# Designing an antibody against a charged face of glutaredoxin

A surface that mixes charged and greasy groups is a chemical puzzle. Charged side chains give up water reluctantly and need polar partners in return, while the hydrocarbon between them favors close packing. The target here, a glutaredoxin from Ornithinimicrobiaceae, offers such a surface, with acids, a few basic groups and hydrophobic side chains side by side.

Target sequence: MPRATLLTTTACHLCEDAHQELSRRAGCGELSLEVVAVESDEGRALVATHRPAMFPLVLLDGRPLGHGRLSRRRLDAALRSGKVR

Starting antibody Fv: VH: EVQLQESGPSLVKPSQTLSLTCSVTGDSITYASWSWIRKFPGNKLEYMGYIFLNGITYYHPSLKSRISITRDTSKNQYYLQLNSVTTEDTATYYCARSTSDYWGQGTSVTVSS VL: DIVLTQSPATLSVTPGDSVSLSCRASQSVSRLLHWYQQKSHESPRLLIKYANQLDSGIPSRFSGSGSGTDFTLSINSVETEDFGMYFCQQSLSSPRTFGGGTKLEIK

Here is the predicted structure of the unmutated complex.
């Protein structure tokens, strides 16, 4: 099962939107979800590693899917072909 | 279905090292975070620490000098090592996925002479 | 360390009662607050994640609310299988910490 990591900050509408969508897919069994706050120790480590230009940052199986507005199209493509990436 | 199972000794003498193994089936441990949690007599829970998806470990400060959490992705196992135990380390030890949706059954460990 | 203070320590109720359990954090944990149930001789069971999200397979009589420092777990019409220990846990800052627990027992 693909594993998504959602790196979020407070007062972030795009983070809330991504959280809702990824939680919905996790509930359907399409992925598992771990939410990481940017202000946490692990969140700061992810920022240092990936240096996202904006939030949220989404990782799929440890690799960046994107930052900012979550693209459902990009997510669907990654889930269909992510077995190779 | 994800399953976790603790294994290791049930009795350890003071000053020795407690070593526990968590065996994970039904999921790969590679891209998730994995925790050790213990329950003391008296129903108090302590989050001992976890290994994050990038391999960095996070430990309770009171344990930092004595604790080590490691993983072996080829065996799909992760480990707790707690050095220099005392009777105060007597507890039920649980492994869990750090999202806490899957827990092992727990293993009772007594530290006694 | 972020201290989580749960109250009351013990709550005695009759099946069918509705109850609320409190968890207060010593500093903000945002919405990174989770609730667990632990019955005798069982492993903890995740009930609520991220303050208000019901985990898969958990009955809808359970609900969570709050953010920042004040959080509540509510049980609407307690059933006999609900008696046991309830813990809150924060995952914002290392070390991750649990509250001291609330014992829900039959009156």
């Amino acid at each position: 099962m693909p594993r998504a990591t959602l790196l979020t900050t407070t007062a972030c509408h795009l983070c809330e939107d991504a959280h809702q969508e990824l939680s919905r897919r996790a509930g359907c069994g399409e992925l598992s979800l771990e939410v990481v706050a940017v202000e946490s120790d692990e969140g700061r480590a992810l920022v240092a590693t990936h240096r996202p230009a904006m939030f949220p940052l989404v990782l799929l199986d440890g690799r960046p899917l994107g930052h900012g507005r979550l693209s459902r199209r990009r997510l669907d493509a990654a889930l269909r072909s992510g077995k190779v990436r | 279905e994800v399953q976790l199972q603790e294994s290791g000794p049930s009795l350890v003498k003071p000053s020795q090292t407690l070593s526990l193994t968590c065996s994970v089936t039904g999921d790969s441990i590679t891209y998730a975070s994995w925790s050790w949690i213990r329950k003391f007599p008296g129903n108090k829970l302590e989050y001992m620490g976890y290994i994050f998806l990038n391999g960095i470990t996070y430990y309770h400060p009171s344990l930092k000098s004595r604790i080590s959490i490691t993983r072996d992705t080829s065996k799909n196992q992760y480990y707790l090592q707690l050095n220099s135990v005392t009777t105060e380390d007597t507890a039920t030890y649980y492994c869990a996925r750090s999202t806490s949706d899957y827990w092992g059954q727990g293993t009772s460990v007594t530290v006694s002479s | 360390d972020i201290v989580l203070t749960q109250s009351p320590a013990t709550l005695s109720v009759t099946p069918g009662d509705s109850v609320s359990l409190s968890c207060r954090a010593s500093q903000s944990v945002s919405r990174l607050l989770h609730w667990y149930q632990q019955k005798s001789h069982e492993s903890p069971r995740l009930l609520i994640k991220y303050a208000n999200q019901l985990d898969s397979g958990i009955p809808s009589r359970f609900s969570g609310s709050g953010s920042g420092t004040d959080f509540t777990l509510s049980i609407n019409s307690v059933e006999t299988e609900d008696f046991g220990m309830y813990f809150c846990q924060q995952s914002l800052s290392s070390p991750r910490t649990f509250g001291g627990g609330t014992k829900l027992e039959i009156k």

Residues are numbered sequentially along each chain, not by an antibody scheme, and binder residues are marked heavy or light. Every structure and outcome here is computed, and none is measured in a laboratory. Each variant is built on, and compared with, the best design so far, called the reference.

## The target's acids and the loops facing them

After heavy Y58F, the binder is predicted to hold the target about as tightly as the reference does. This CDR-H2 tyrosine rests against target D41 and E42 and hydrogen bonds to the E42 backbone. Phenylalanine keeps the packing without the bond, while light R31 picks up a hydrogen bond to target H19. The hydroxyl appears dispensable, and the reference is unchanged.

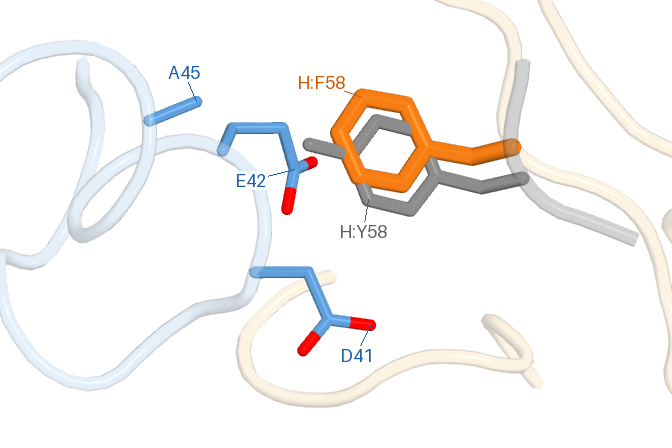
Heavy Y58F beside target D41, E42 and A45, with the old side chain gray, the new one orange and target residues blue. These views use one predicted model apiece and draw its polar contacts as dashes; the text counts only contacts that most of the models share.

The heavy A32G variant looks, in the model, like a better binder than the reference. Alanine in CDR-H1 packs on target R3, whereas glycine only grazes R3 and E34, and heavy T99 loses its contact with E34. These contacts do not explain the gain, though glycine may let the loop settle more comfortably. This variant becomes the reference.

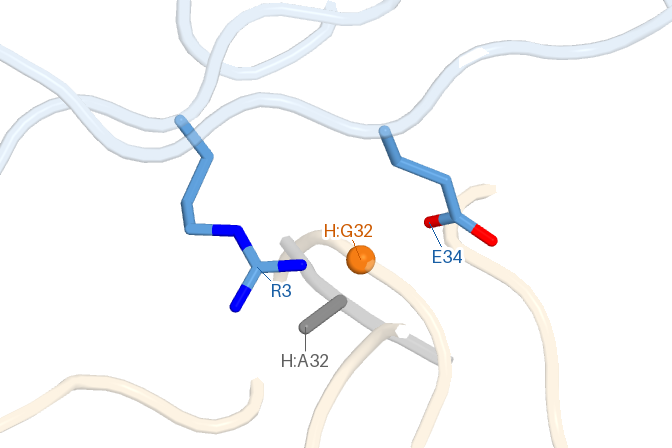
Heavy A32G near target R3 and E34.

Assessing light R96S suggests far poorer predicted binding. In the reference, this CDR-L3 arginine forms salt bridges with both target E34 and E42. Serine is too short and has no charge to offer either acid, which probably explains why the model can no longer place the binder with confidence. Arginine stays.

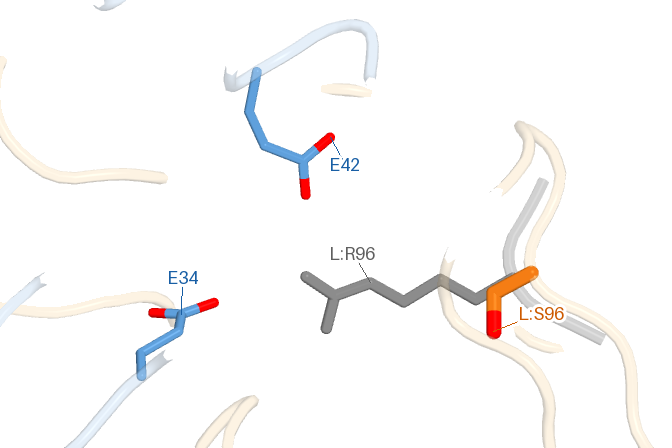
Light R96S, laid onto the earlier design's pose, with target E34 and E42.

## The H19 helix and the heavy chain contacts

Set against the reference, heavy S98G + light Q53E is predicted to bind tighter. Heavy S98 in CDR-H3 only brushes target R3 and E34, and glycine makes no lasting contact. In CDR-L2, glutamate keeps glutamine's hydrogen bonds to target H19 and S23, perhaps as a stronger acceptor. Light S94 also comes to rest on target D41. Neither mutation can be credited alone, and both enter the reference.

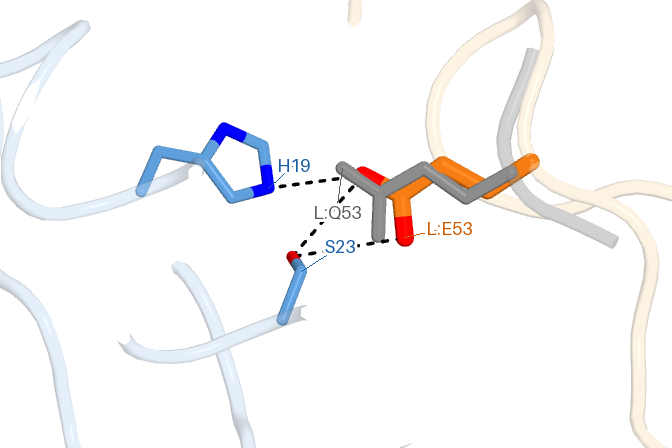
Light Q53E with target H19 and S23.

If heavy Y58E is introduced, the binder is expected to be an essentially unchanged partner. Glutamate still touches target D41, now bringing like charges together, but gives up tyrosine's contacts with E42. Heavy F52 also leaves target V36. New contacts may compensate: heavy I56 packs on target A45, and light S94 hydrogen bonds to the D41 backbone. The reference keeps tyrosine.

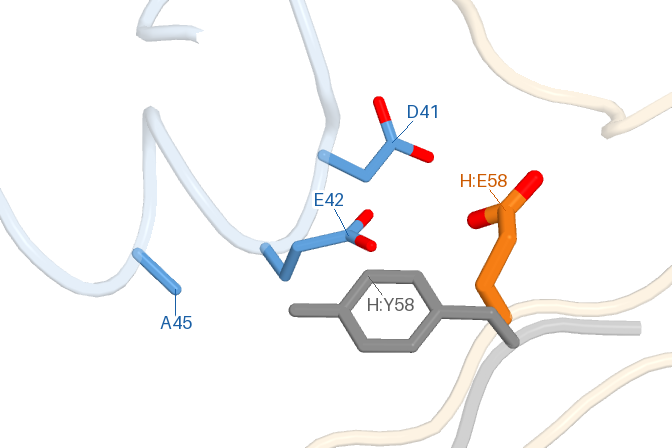
Heavy Y58E beside target D41, E42 and A45.

After heavy Y50N + light S94K, the modelled grip is looser than the reference's. Asparagine in CDR-H2 preserves the hydrogen bond to target E42 but not tyrosine's packing there. Lysine in CDR-L3 still touches D41 and adds a salt bridge to E42, and heavy Y58 bonds to the D41 backbone. However, light R96 loses its bridge to target E34, and heavy F52 slips off V36. These losses may outweigh the new ion pair, and both mutations are dropped.

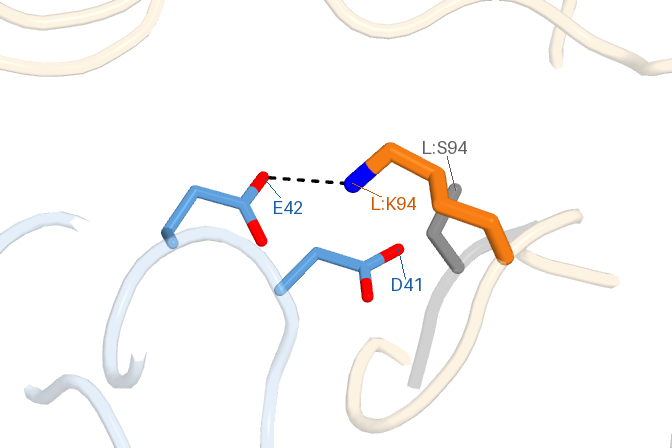
Light S94K with target D41 and E42.

## Strand residue E34 and its surroundings

The heavy S33D + heavy T99L variant looks like a far worse binder in the prediction. In the reference, S33 of CDR-H1 hydrogen bonds to target E34 through both backbone and side chain, and T99 of CDR-H3 packs on the same glutamate. The variant has no reliable pose. Either an acid or a bulkier hydrophobe beside E34 could be responsible, and neither is kept.

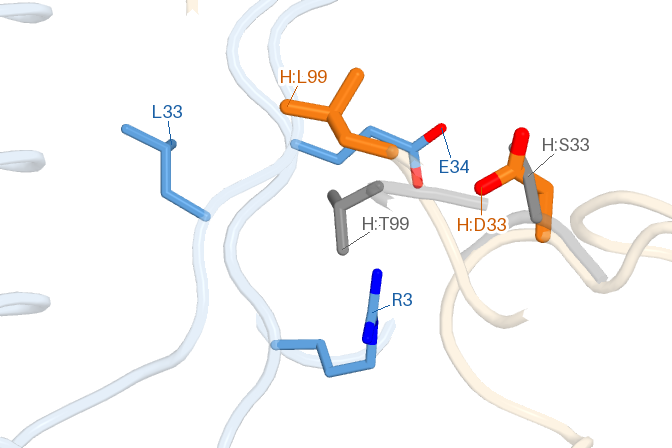
Heavy S33D + heavy T99L, laid onto the earlier design's pose, near target R3, L33 and E34.

Evaluating heavy R97P + light S94D points to much poorer predicted binding, again without a trustworthy pose. Heavy R97 lies near the like charge of target R3, but proline removes that repulsion at the risk of distorting CDR-H3. Light S94 packs on target D41, so aspartate there would set acid against acid. The two effects cannot be separated, and the reference stands.

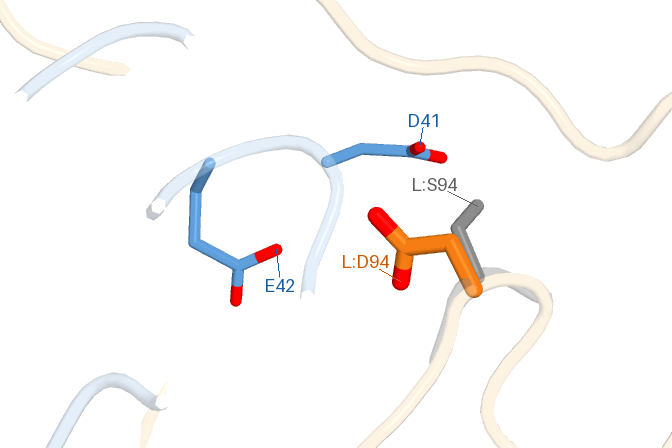
Light S94D, laid onto the earlier design's pose, with target D41 and E42.

Compared with the reference, heavy S33D alone is predicted to bind far more weakly. The model finds no dependable arrangement, so this mutation suffices for such a loss without heavy T99L. Serine's hydroxyl can donate a hydrogen bond to target E34, whereas a charged aspartate cannot and probably repels it. Serine stays.

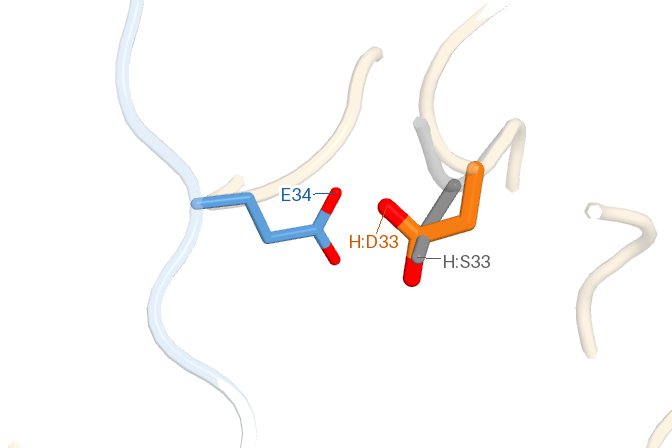
Heavy S33D, laid onto the earlier design's pose, facing target E34.

## CDR-L1 and the heavy chain loops

With heavy Y58H + light R31N built in, the target is expected to find the binder a looser partner. Histidine keeps contact with target D41 but not E42, and the short asparagine in CDR-L1 loses arginine's hydrogen bond to target H19. Packing of heavy F52 on V36 and light L32 on V35 also disappears. The earlier tolerance at heavy 58 casts some suspicion on light R31N, but neither mutation is isolated. Both are set aside.

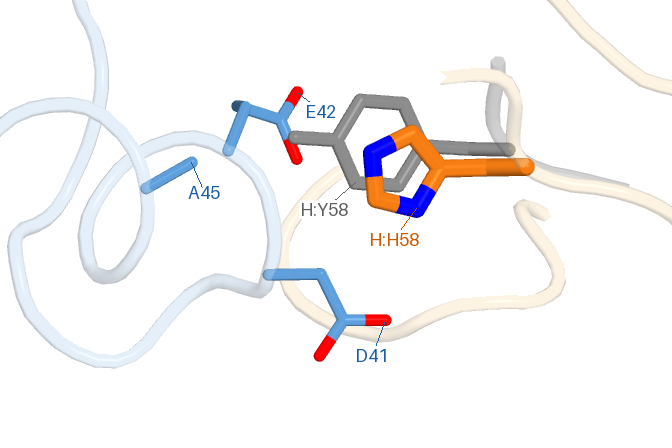
Heavy Y58H beside target D41, E42 and A45.

After light R31Y, the binder is predicted to hold on more tightly than the reference. Arginine's hydrogen bond to target H19 gives way to a ring packed against both H19 and V35. A broad aromatic face plausibly suits this histidine and valine better than a flexible cation does. Elsewhere, heavy L53 reaches target L59 and light S94 hydrogen bonds to D41. This variant is the new reference.

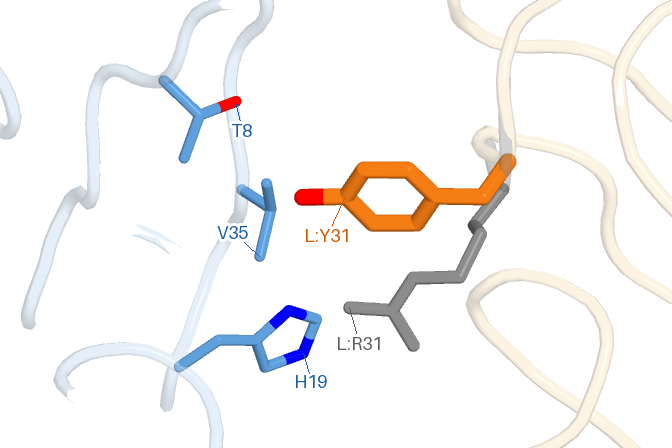
Light R31Y with target T8, H19 and V35.

The heavy G32P + heavy Y50D variant looks like a much worse binder in the model, which cannot settle on a pose. Glycine only skims target R3 and E34, but proline would constrain the backbone next to heavy S33. Aspartate replaces a ring that packs on and hydrogen bonds to target E42 with a like charge. Either could be damaging, and neither is retained.

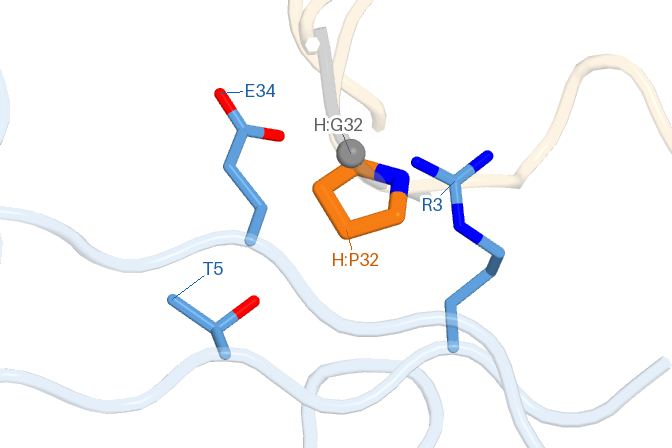
Heavy G32P, laid onto the earlier design's pose, near target R3, T5 and E34.

## The E39–S40 loop and the edges of the site

Assessing light S91D suggests unchanged predicted binding. Neither serine nor aspartate at this CDR-L3 position makes steady contact with the target, which may be why an acid is tolerated. Neighboring light L92 gains a backbone-to-backbone hydrogen bond with target S40, without evident benefit. The reference remains as it is.

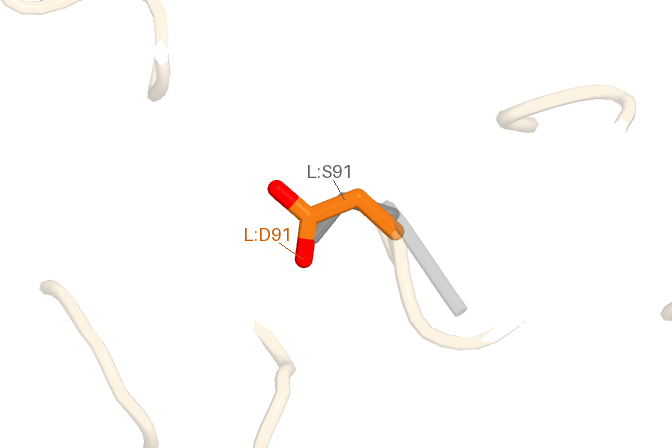
Light S91D, with no target residue close enough to be drawn.

Against the reference, light D55E + light L92K is predicted to bind tighter. Position 55 in CDR-L2 stays clear of the target with either acid. Leucine at 92 only grazes target A37, E39 and S40, whereas lysine packs on E39 and bonds to S40, backbone to backbone. Light S94 shifts its hydrogen bond to the backbone of target D41. A positive charge plausibly suits this acidic loop, although no salt bridge appears and lysine's effect is not isolated. Both mutations join the reference.

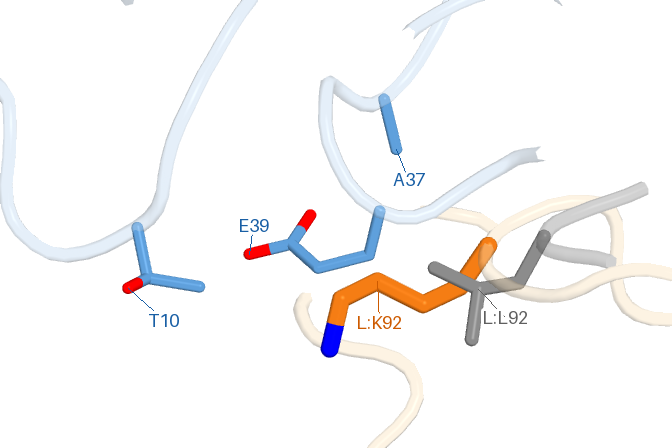
Light L92K near target T10, A37 and E39.

If heavy R97I is introduced, the binder is expected to be neither a tighter nor a looser partner. Isoleucine keeps arginine's packing on target R3 and removes the meeting of two positive charges. That repulsion may cost little, since long arginine side chains can turn their charges toward water. The reference keeps arginine.

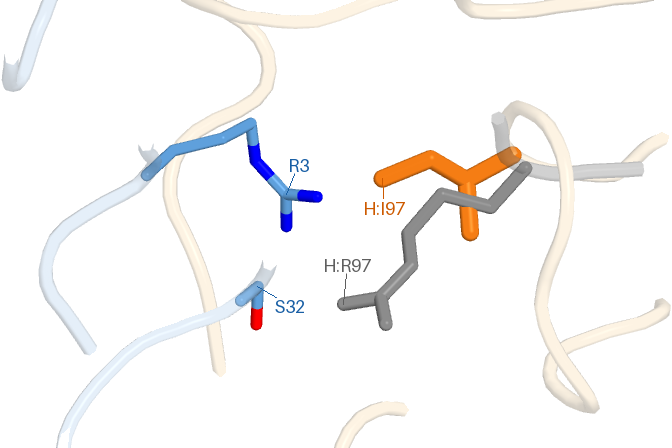
Heavy R97I near target R3 and S32.

After light E53Y, the predicted hold is looser than the reference's. Tyrosine packs on target H19 and S23 but loses glutamate's hydrogen bonds to both, and light K92 loses its backbone bond to S40. Glutamine and glutamate each hydrogen bond to this helix, so polar pairing seems to matter more here than added bulk. Glutamate stays.

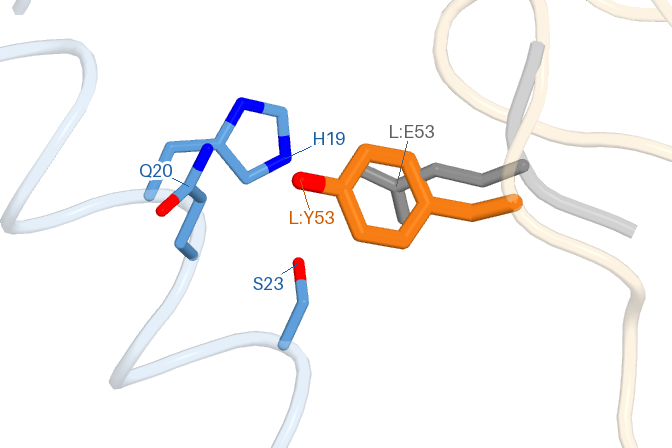
Light E53Y with target H19, Q20 and S23.

The heavy G32D + light R96Y variant looks far worse than the reference as a predicted binder, and has no credible pose. Aspartate puts an acid where glycine skirts target R3 and E34, while tyrosine removes the charge that bridges E34 and E42. The serine result makes the loss of light R96 a likely cause, though heavy G32D may contribute. Neither is adopted.

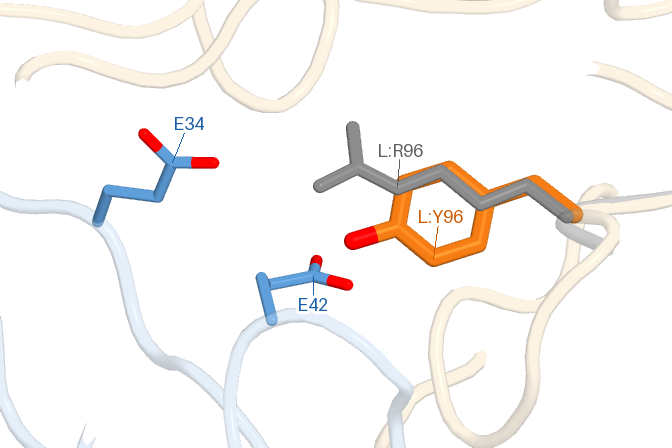
Light R96Y, laid onto the earlier design's pose, with target E34 and E42.

## The whole interface

The best design carries heavy A32G + S98G and light R31Y + Q53E + D55E + L92K. Its interface is modelled with confidence, and it is predicted to bind far better than the starting antibody.

Final design: VH: EVQLQESGPSLVKPSQTLSLTCSVTGDSITYGSWSWIRKFPGNKLEYMGYIFLNGITYYHPSLKSRISITRDTSKNQYYLQLNSVTTEDTATYYCARGTSDYWGQGTSVTVSS VL: DIVLTQSPATLSVTPGDSVSLSCRASQSVSYLLHWYQQKSHESPRLLIKYANELESGIPSRFSGSGSGTDFTLSINSVETEDFGMYFCQQSKSSPRTFGGGTKLEIK

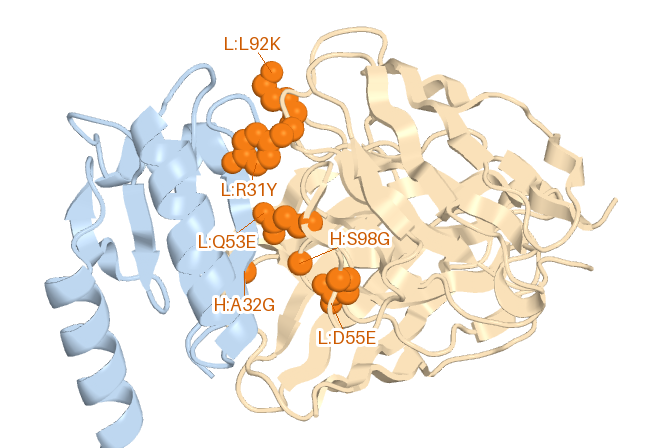
The final complex, with the target pale blue, the binder pale orange and side chains that differ from the start as orange spheres.

The predictions favor a binder organized around target E34 and E42, with an arginine at light 96 bridging both, a small hydrogen bond donor at heavy 33 for E34, and tyrosine at heavy 50 against E42. Beside them, heavy F52 and L53 cover target V36, L46, T5 and L59, and light L32 and Y50 cover V35, although these binder residues remain untested by mutation.

At target H19, the predictions favor an aromatic ring at light 31, which in the final model both packs and hydrogen bonds, together with a polar acceptor at light 53 that also reaches S23. Glycine is preferred to alanine at heavy 32. Glycine at heavy 98 and lysine at light 92 are supported only as parts of paired changes, while heavy 58, heavy 97 and light 91 allow some latitude.

The changes to avoid, as modelled, are removing light R96, placing an acid at heavy 33, and trading the hydrogen bonds of light 53 for bulk. Acids at heavy 32, heavy 50 or light 94 and prolines at heavy 32 or 97 are also suspect, though each is seen only alongside another mutation.